The target is a TetR family transcriptional regulator from Klebsiella.

Target sequence: MRGKHKIQLADFNRMAILTSSNALFLSRGIEGTTMEDIAYSVGFSKTTLYTYFENKQHILDHLIFEAITHFHQKIIQIASQQSSFREFFLQLCHALLTLHDTESAYFPGITGNITGSEKKTEDSKIAVNIRITAEKINHLIATRFTAAVEKKEIELNAPVADIMMLFWLCLSGLVEKSSPKETCFLQHLDKDRTLFLNFAFEALLSIIEKESNR

Starting binder sequence: MESLYEREAERMVAYVARDFRRDPDGPALITAKVMSFNGNLFPTFQFKFRDGRPKPVPLPASEYLRDDEEDDLEEAFRAALKRVRELLEEE

This is the structural model for those sequences.
């Protein structure tokens, strides 16, 4: 499809808005960025900005969709390697860590859609696409968990969905709260972030990994 | 293929970003990434001038990475860099 799509002027303008918004969201956070800040950054009036995006959430949803789509592609790559469940799980943990460290502003929106904790009163097309992508991620991971149970690599004492929810919540908290921008608990414990997270990822895996098959 | 085209766009971003990161007296490069919209890939660059003025620069990858031309990718990357510099001077 490369080179066959006509680029419209409106698409250039939308992309300029998204580029500026991404930089502002990553540096000031979402709450610290206003539509006025974005308009100033691109050189548009506030009125002109609203002709391209309904509100800040609409802009944010486009950026969340970019980030969750790349995350989904990474998970597909990990799943396609036909590795042991142990390697699959650890690579998934590290992919989530990378997502947090490179897409920090969008991480809550992504994990919120994956865990179903994101509130939606009205659904835009982009918000629906984010939710569909989150469902695809969960389905792909659940399929690998189910296969691992069948191969006796892991043993579950609860439905796959419940175990996955537990792990999403634990992993999201671990990568968020160990961030250098967060609390000083790693400094208080005198721990290296990488060493601590590797210990934590192994500990979570040990909950379900069968010792006789290690 | 789509993954090859995406890799070429990512390489274009890296090529352009490298040039600006080496110049401490020029505009600061804040972000550099490939974004997509309506099926089109855009190398995007957010700059900040020394006086603090922000400048977003999106480029349409399709104008530089064409299917019907197995051209020197290095030539395409240099054209993209030249275009980014032109846009920065236009304000």
């Amino acid at each position: 499809m490369r080179g066959k799509h006509k680029i419209q002027l409106a698409d250039f303008n939308r992309m300029a808005i998204l580029t500026s918004s991404n930089a502002l969201f990553l540096s000031r956070g979402i709450e610290g960025t206003t539509m006025e800040d974005i308009a100033y950054s691109v050189g548009f009036s506030k009125t002109t900005l609203y002709t391209y995006f309904e509100n800040k959430q609409h802009i944010l949803d486009h950026l969340i969709f970019e980030a969750i789509t790349h995350f989904h592609q990474k998970i597909i790559q990990i799943a396609s390697q036909q590795s042991s469940f142990r390697e699959f799980f650890l690579q998934l943990c590290h992919a989530l860590l990378t997502l947090h460290d490179t897409e920090s502003a969008y991480f809550p929106g992504i994990t919120g859609n994956i865990t179903g904790s994101e509130k939606k009163t009205e659904d835009s097309k982009i918000a629906v696409n984010i939710r569909i992508t989150a469902e695809k991620i969960n389905h792909l991971i659940a399929t690998r968990f189910t296969a691992a149970v069948e191969k006796k690599e892991i043993e579950l004492n609860a439905p796959v969905a419940d175990i996955m929810m537990l792990f999403w919540l634990c992993l999201s908290g671990l990568v968020e709260k160990s961030s250098p921008k967060e609390t000083c608990f790693l400094q208080h414990l005198d721990k290296d972030r990488t060493l601590f997270l590797n210990f934590a990822f192994e500990a979570l895996l040990s909950i379900i990994e069968k010792e006789s098959n290690r | 293929m789509e993954s090859l085209y995406e890799r070429e766009a990512e390489r274009m971003v890296a090529y352009v970003a490298r040039d600006f990161r080496r110049d401490p007296d020029g505009p600061a490069l804040i972000t550099a990434k490939v974004m997509s919209f309506n099926g089109n890939l855009f190398p995007t660059f957010q700059f900040k001038f020394r006086d603090g003025r922000p400048k977003p620069v999106p480029l349409p990858a399709s104008e530089y990475l064409r299917d019907d031309e197995e051209d020197d990718l290095e030539e395409a990357f240099r054209a993209a860099l030249k275009r980014v510099r032109e846009l920065l001077e236009e304000e």

All structures and binding outcomes here are computational predictions, and none comes from an assay.

Trial 1 makes K33F+F45W in the starting design, which is the current lead. Binder K33 forms a salt bridge with target E103, while binder F45 only grazes target T19. In silico, the pair should lower affinity sharply. No reliable binding pose emerges. Phenylalanine cannot pair with a negative charge, so the lost bridge is a plausible cause, but the bulkier tryptophan may also contribute.

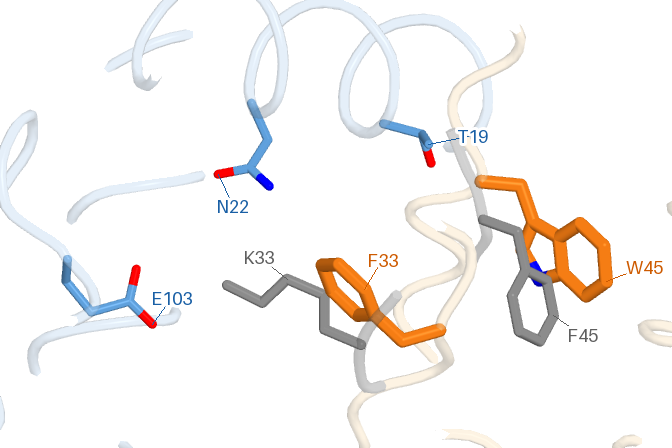
K33F+F45W is overlaid on the lead's pose near target T19, N22 and E103, with old side chains gray, new ones orange and target residues blue. Dashes in these pictures mark polar contacts in a single prediction; only those that persist from model to model count as bonds in the text.

Trial 2 tests T31M+Q46V. Both binder residues rest against target A23, and Q46 also hydrogen-bonds to target S20. The variant is predicted to be affinity-lowering. M31 merely brushes target N22, and V46 keeps A23 but cannot form the hydrogen bond. Elsewhere the binder gains contacts with target Y40 and A23, while its T44 and P56 lose target T19 and V42. The missing hydrogen bond may matter, though neither substitution is tested alone.

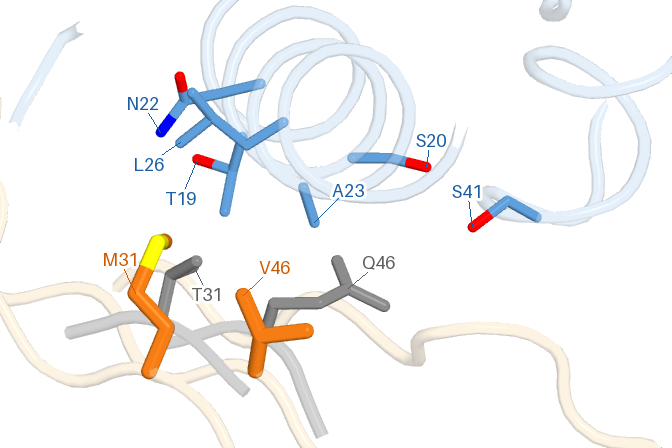
T31M+Q46V is shown with target T19, S20, N22, A23, L26 and S41.

Trial 3 introduces E8K+E63I, in the binder's first helix and a loop. Neither glutamate touches the target consistently. Predicted binding drops steeply, and the model cannot place the binder with confidence. The contacts do not explain this result.

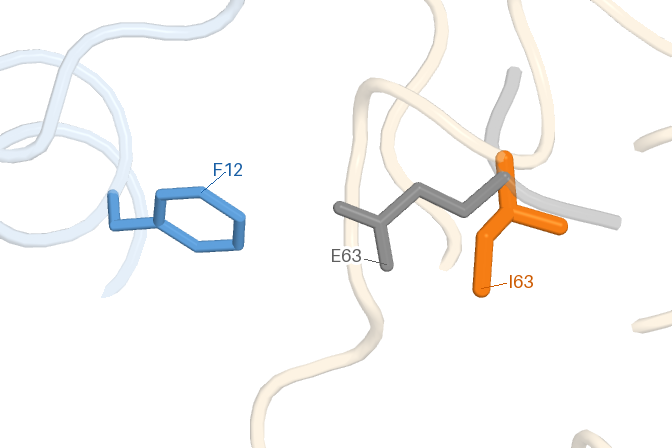
E63I is overlaid on the lead's pose near target F12.

Trial 4 combines M35I+D67S. Binder M35, on the first strand, lies against target M15, L18 and N22, whereas loop residue D67 has no lasting contact. By computation, these substitutions should weaken affinity greatly. There is no dependable pose to inspect. Isoleucine is hydrophobic too, but it is shorter and branched, so it may lack the reach and flexibility that methionine brings to this helical surface.

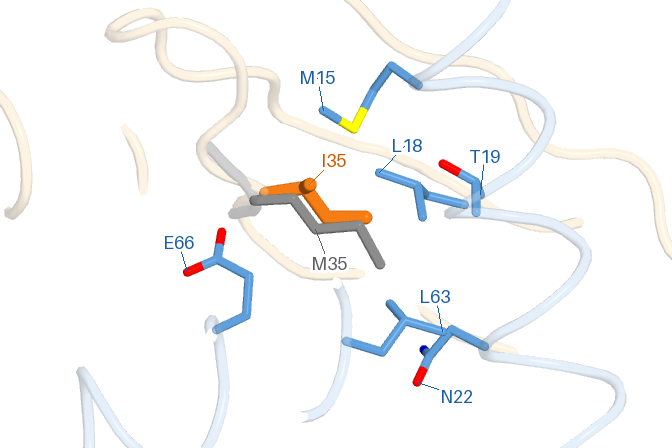
M35I is overlaid on the lead's pose among target M15, L18, T19, N22, L63 and E66.

Trial 5 makes N40Q+F45Y, both on the second strand. Binder N40 sits against target I7, and F45 lightly touches target T19. The model marks this variant as strongly affinity-lowering. Its placement on the target is uncertain. Each change is chemically modest, adding a methylene or a hydroxyl, and either could upset a close fit.

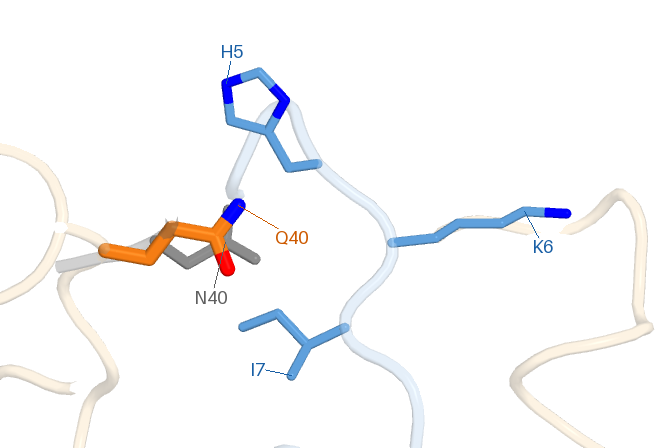
N40Q is shown beside target H5, K6 and I7.

Trial 6 tries M35R+S36A. Binder M35 covers target M15, L18 and N22, and its neighbor S36 hydrogen-bonds to target E66 through both backbone and side chain. Modelled binding falls far below that of the current lead, with no well-defined complex. Arginine would bring a charge onto a largely nonpolar patch, and alanine removes the hydroxyl that meets E66. Either could be costly.

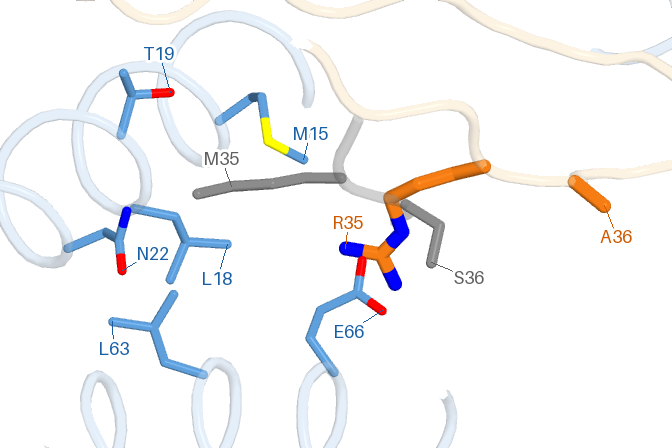
M35R+S36A is overlaid on the lead's pose with target M15, L18, T19, N22, L63 and E66.

Trial 7 pairs F45H+L65W. Binder F45 has only its slight contact with target T19, and loop residue L65 has no regular partner on the target. In silico, affinity should fall substantially. Again no pose is trustworthy. Tryptophan, tyrosine and histidine at position 45 have now all accompanied large predicted losses. F45 may help support the binder's own fold, although a second substitution clouds every case.

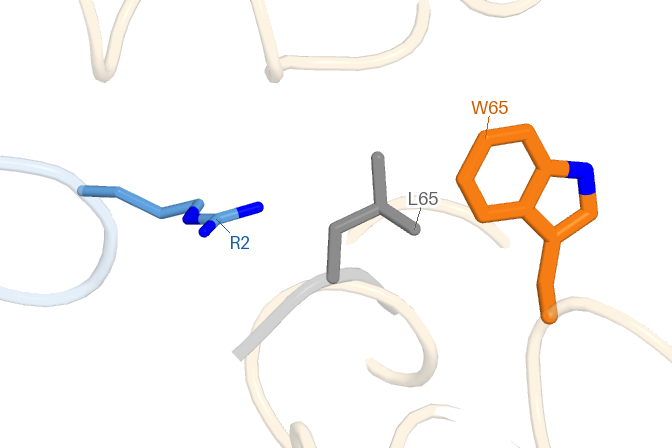
L65W is overlaid on the lead's pose near target R2.

Trial 8 introduces P58R+D67W. Binder P58, on the third strand, nestles against target M15 and A16, while D67 makes no consistent contact. The variant is computed to be severely affinity-lowering. The model settles on no convincing arrangement. A compact, nonpolar proline probably suits the surface over a small alanine better than a long, charged arginine does, but D67W could share the cost.

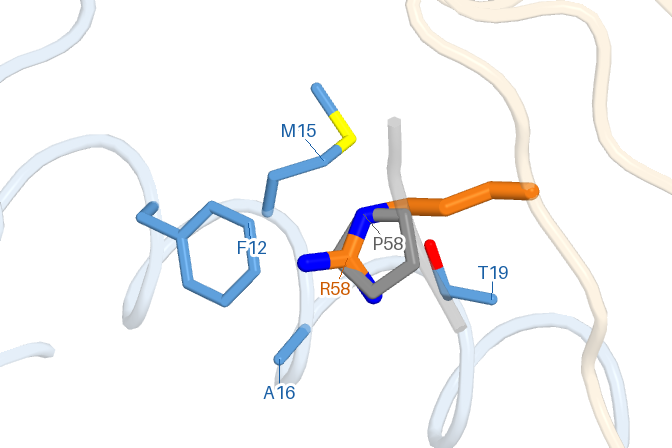
P58R is shown with target F12, M15, A16 and T19.

Trial 9 tests F42Y+L65P. Binder F42, on the second strand, presses against target I7 and M15, and L65 has no stable contact. Binding is expected to drop heavily, and the pose becomes unreliable. Tyrosine's hydroxyl may be awkward among nonpolar neighbors, or proline may force the loop into a different shape. The trial cannot separate these possibilities.

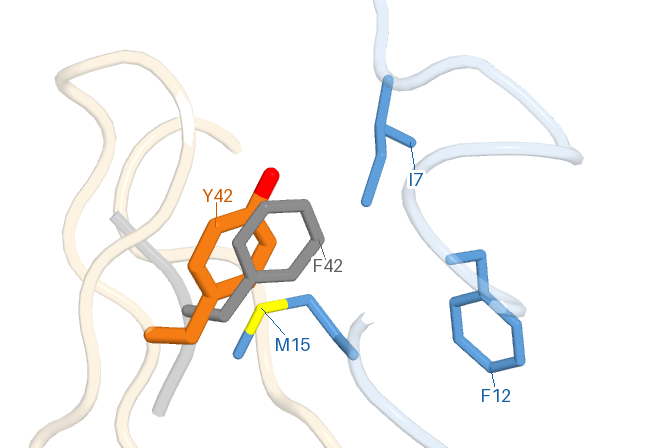
F42Y is shown with target I7, F12 and M15.

Trial 10 makes N38T+F45Y. Both binder residues touch the target only faintly, loop residue N38 at D11 and F45 at T19. In the model, the pair should reduce affinity by a wide margin. No credible pose remains. Such faint contacts explain little, but F45Y is shared with trial 5, which adds to the suspicion that the binder needs its phenylalanine there.

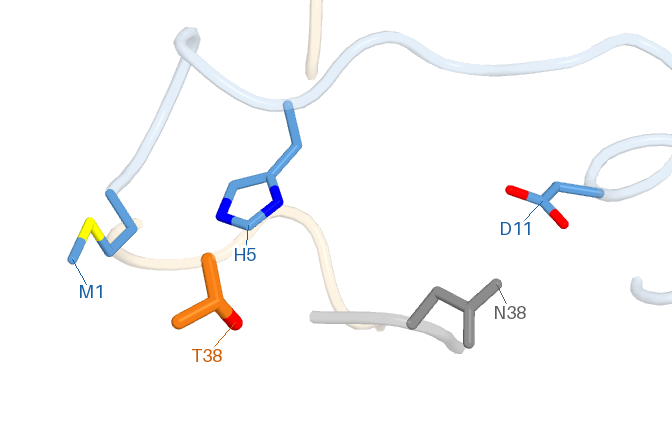
N38T is overlaid on the lead's pose near target M1, H5 and D11.

Trial 11 combines E6Y+M35Q. Binder E6, in the first helix, does not engage the target steadily, while M35 meets target M15, L18 and N22. The prediction classes the variant as strongly affinity-lowering. Its binding position is unresolved. Glutamine has roughly methionine's length but a polar tip. Together with the isoleucine and arginine variants, this suggests that position 35 needs both reach and nonpolar character, though none of the three was tested alone.

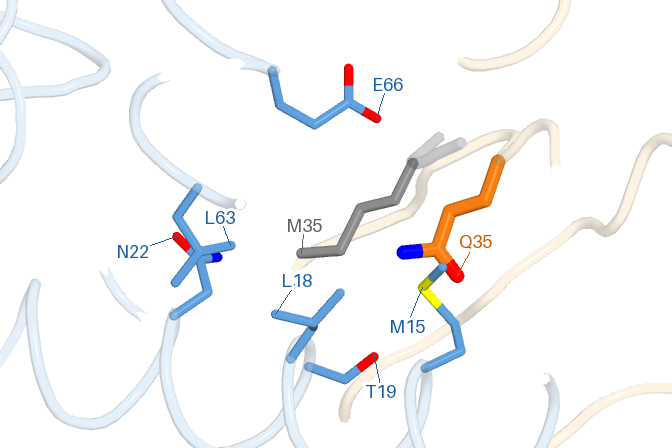
M35Q is overlaid on the lead's pose among target M15, L18, T19, N22, L63 and E66.

Trial 12 tries E8K+Q46L. Binder E8 has no persistent contact, and Q46 hydrogen-bonds to target S20 while resting on A23. Computed binding drops markedly. This time there is a pose to examine. K8 remains unengaged, and L46 only skims target T19, S20 and A23, while binder T44 and P56 lose target T19 and S20 respectively. Both nonpolar replacements of Q46 remove the hydrogen bond, suggesting that its amide is useful. However, E8K also appears in trial 3 and may carry a cost of its own.

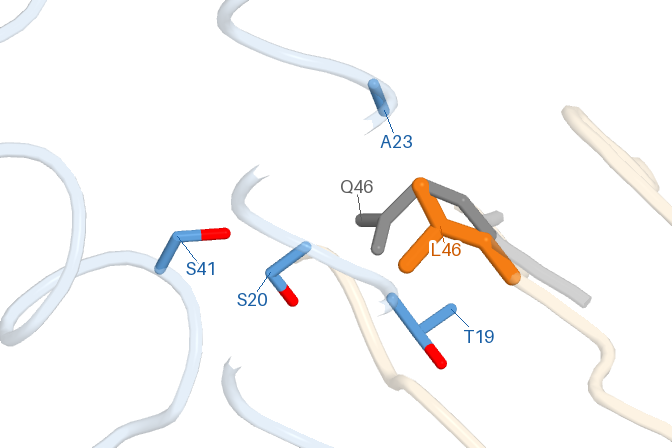
Q46L is shown with target T19, S20, A23 and S41.

Trial 13 introduces P54H+E69P. Binder P54, on the third strand, lies against target Y40 and S41, and loop residue E69 has no steady partner. In silico, the pair should raise affinity, and both substitutions are carried forward in the current lead. H54 touches S41 but no longer Y40, and P69 makes no lasting contact. Binder Q46 now fits against target S20 and gains a hydrogen bond to target S41. Histidine may let this polar edge settle better, or proline may stiffen its loop, so neither can take sole credit.

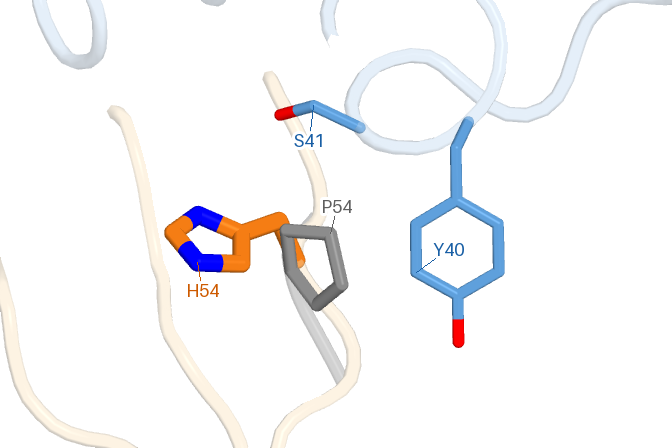
P54H is shown beside target Y40 and S41.

Trial 14 tests F42D+P56L. In the current lead, binder F42 contacts target M15, and P56, on the third strand, sits against target A16, T19 and V42. The variant is predicted to be sharply affinity-lowering. The model finds no secure pose. Aspartate replaces a nonpolar ring with a charge close to target D11, which is probably unfavorable, and leucine may crowd the space that proline fills.

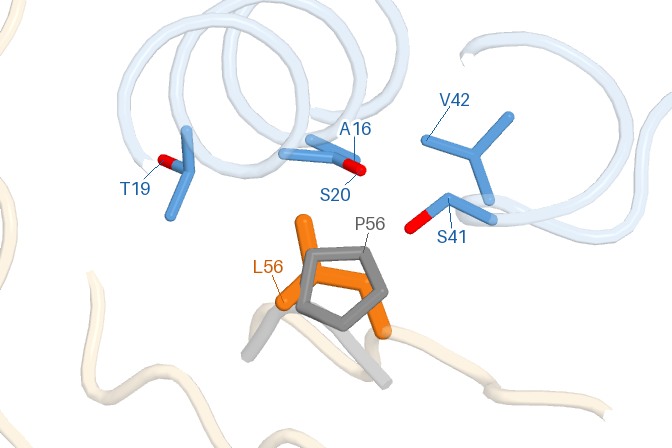
P56L is shown with target A16, T19, S20, S41 and V42.

Trial 15 makes D19E+F42W. Binder D19, in the first helix, has no regular target contact, and F42 touches target M15. Predicted binding rises, and both substitutions join the current lead. E19 remains unengaged, but W42 spreads across target I7, D11, F12 and M15, and binder P60 gains contact with I7. In exchange, binder S36 loses its side-chain hydrogen bond to target E66, and binder F37 and N38 lose their interactions with D11. The larger ring probably covers this mostly hydrophobic patch more fully, without the hydroxyl of tyrosine or the charge of aspartate, although D19E may contribute too.

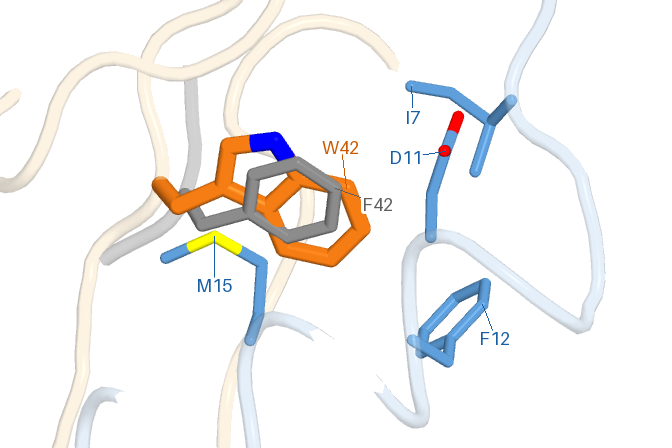
F42W is shown with target I7, D11, F12 and M15.

The best design overall carries D19E+F42W+P54H+E69P. It is predicted to bind far better than the starting design, with a confidently modelled interface.

Final binder sequence: MESLYEREAERMVAYVAREFRRDPDGPALITAKVMSFNGNLWPTFQFKFRDGRHKPVPLPASEYLRDDPEDDLEEAFRAALKRVRELLEEE

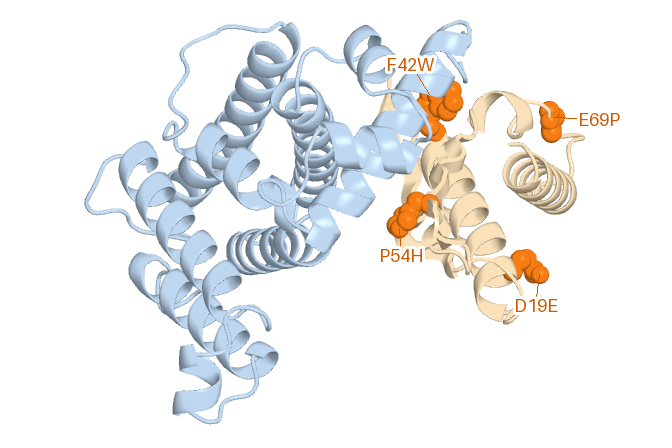
The final complex shows the target in pale blue and the binder in pale orange, with side chains that differ from the start as orange spheres.

The predictions favor a binder that lays its strands over the target's helical surface around M15 and covers it with nonpolar side chains. The center calls for a long, flexible methionine at binder position 35, against target M15, L18, N22 and L63, and a large aromatic at 42, with tryptophan the best of those tried. Binder F37 extends this cover to target R14 and H62. Compact prolines at binder positions 56, 58 and 60 fit along target I7, F12, M15, A16, T19 and V42, while binder T31 and T44 meet target A23 and T19.

Around that center, the favored design supplies polar partners. Binder Q46 hydrogen-bonds to target S20 and S41, with H54 alongside. Binder K33 pairs with target E103, the backbone of binder S36 bonds to target E66, and binder N40 bonds to the backbone of target K4 and H5. In the final model, target R2 also forms a salt bridge with binder E8 and meets binder Y5, L65 and D67.

Because every trial changes two residues, the cautions for individual positions are inferences. The predictions argue against polar or charged groups at binder positions 35 and 42, branching at 35, larger side chains at 56 and 58, and nonpolar replacements for K33 or Q46. They also favor keeping F45 and E8, since a residue with little target contact in one model is not necessarily free to change.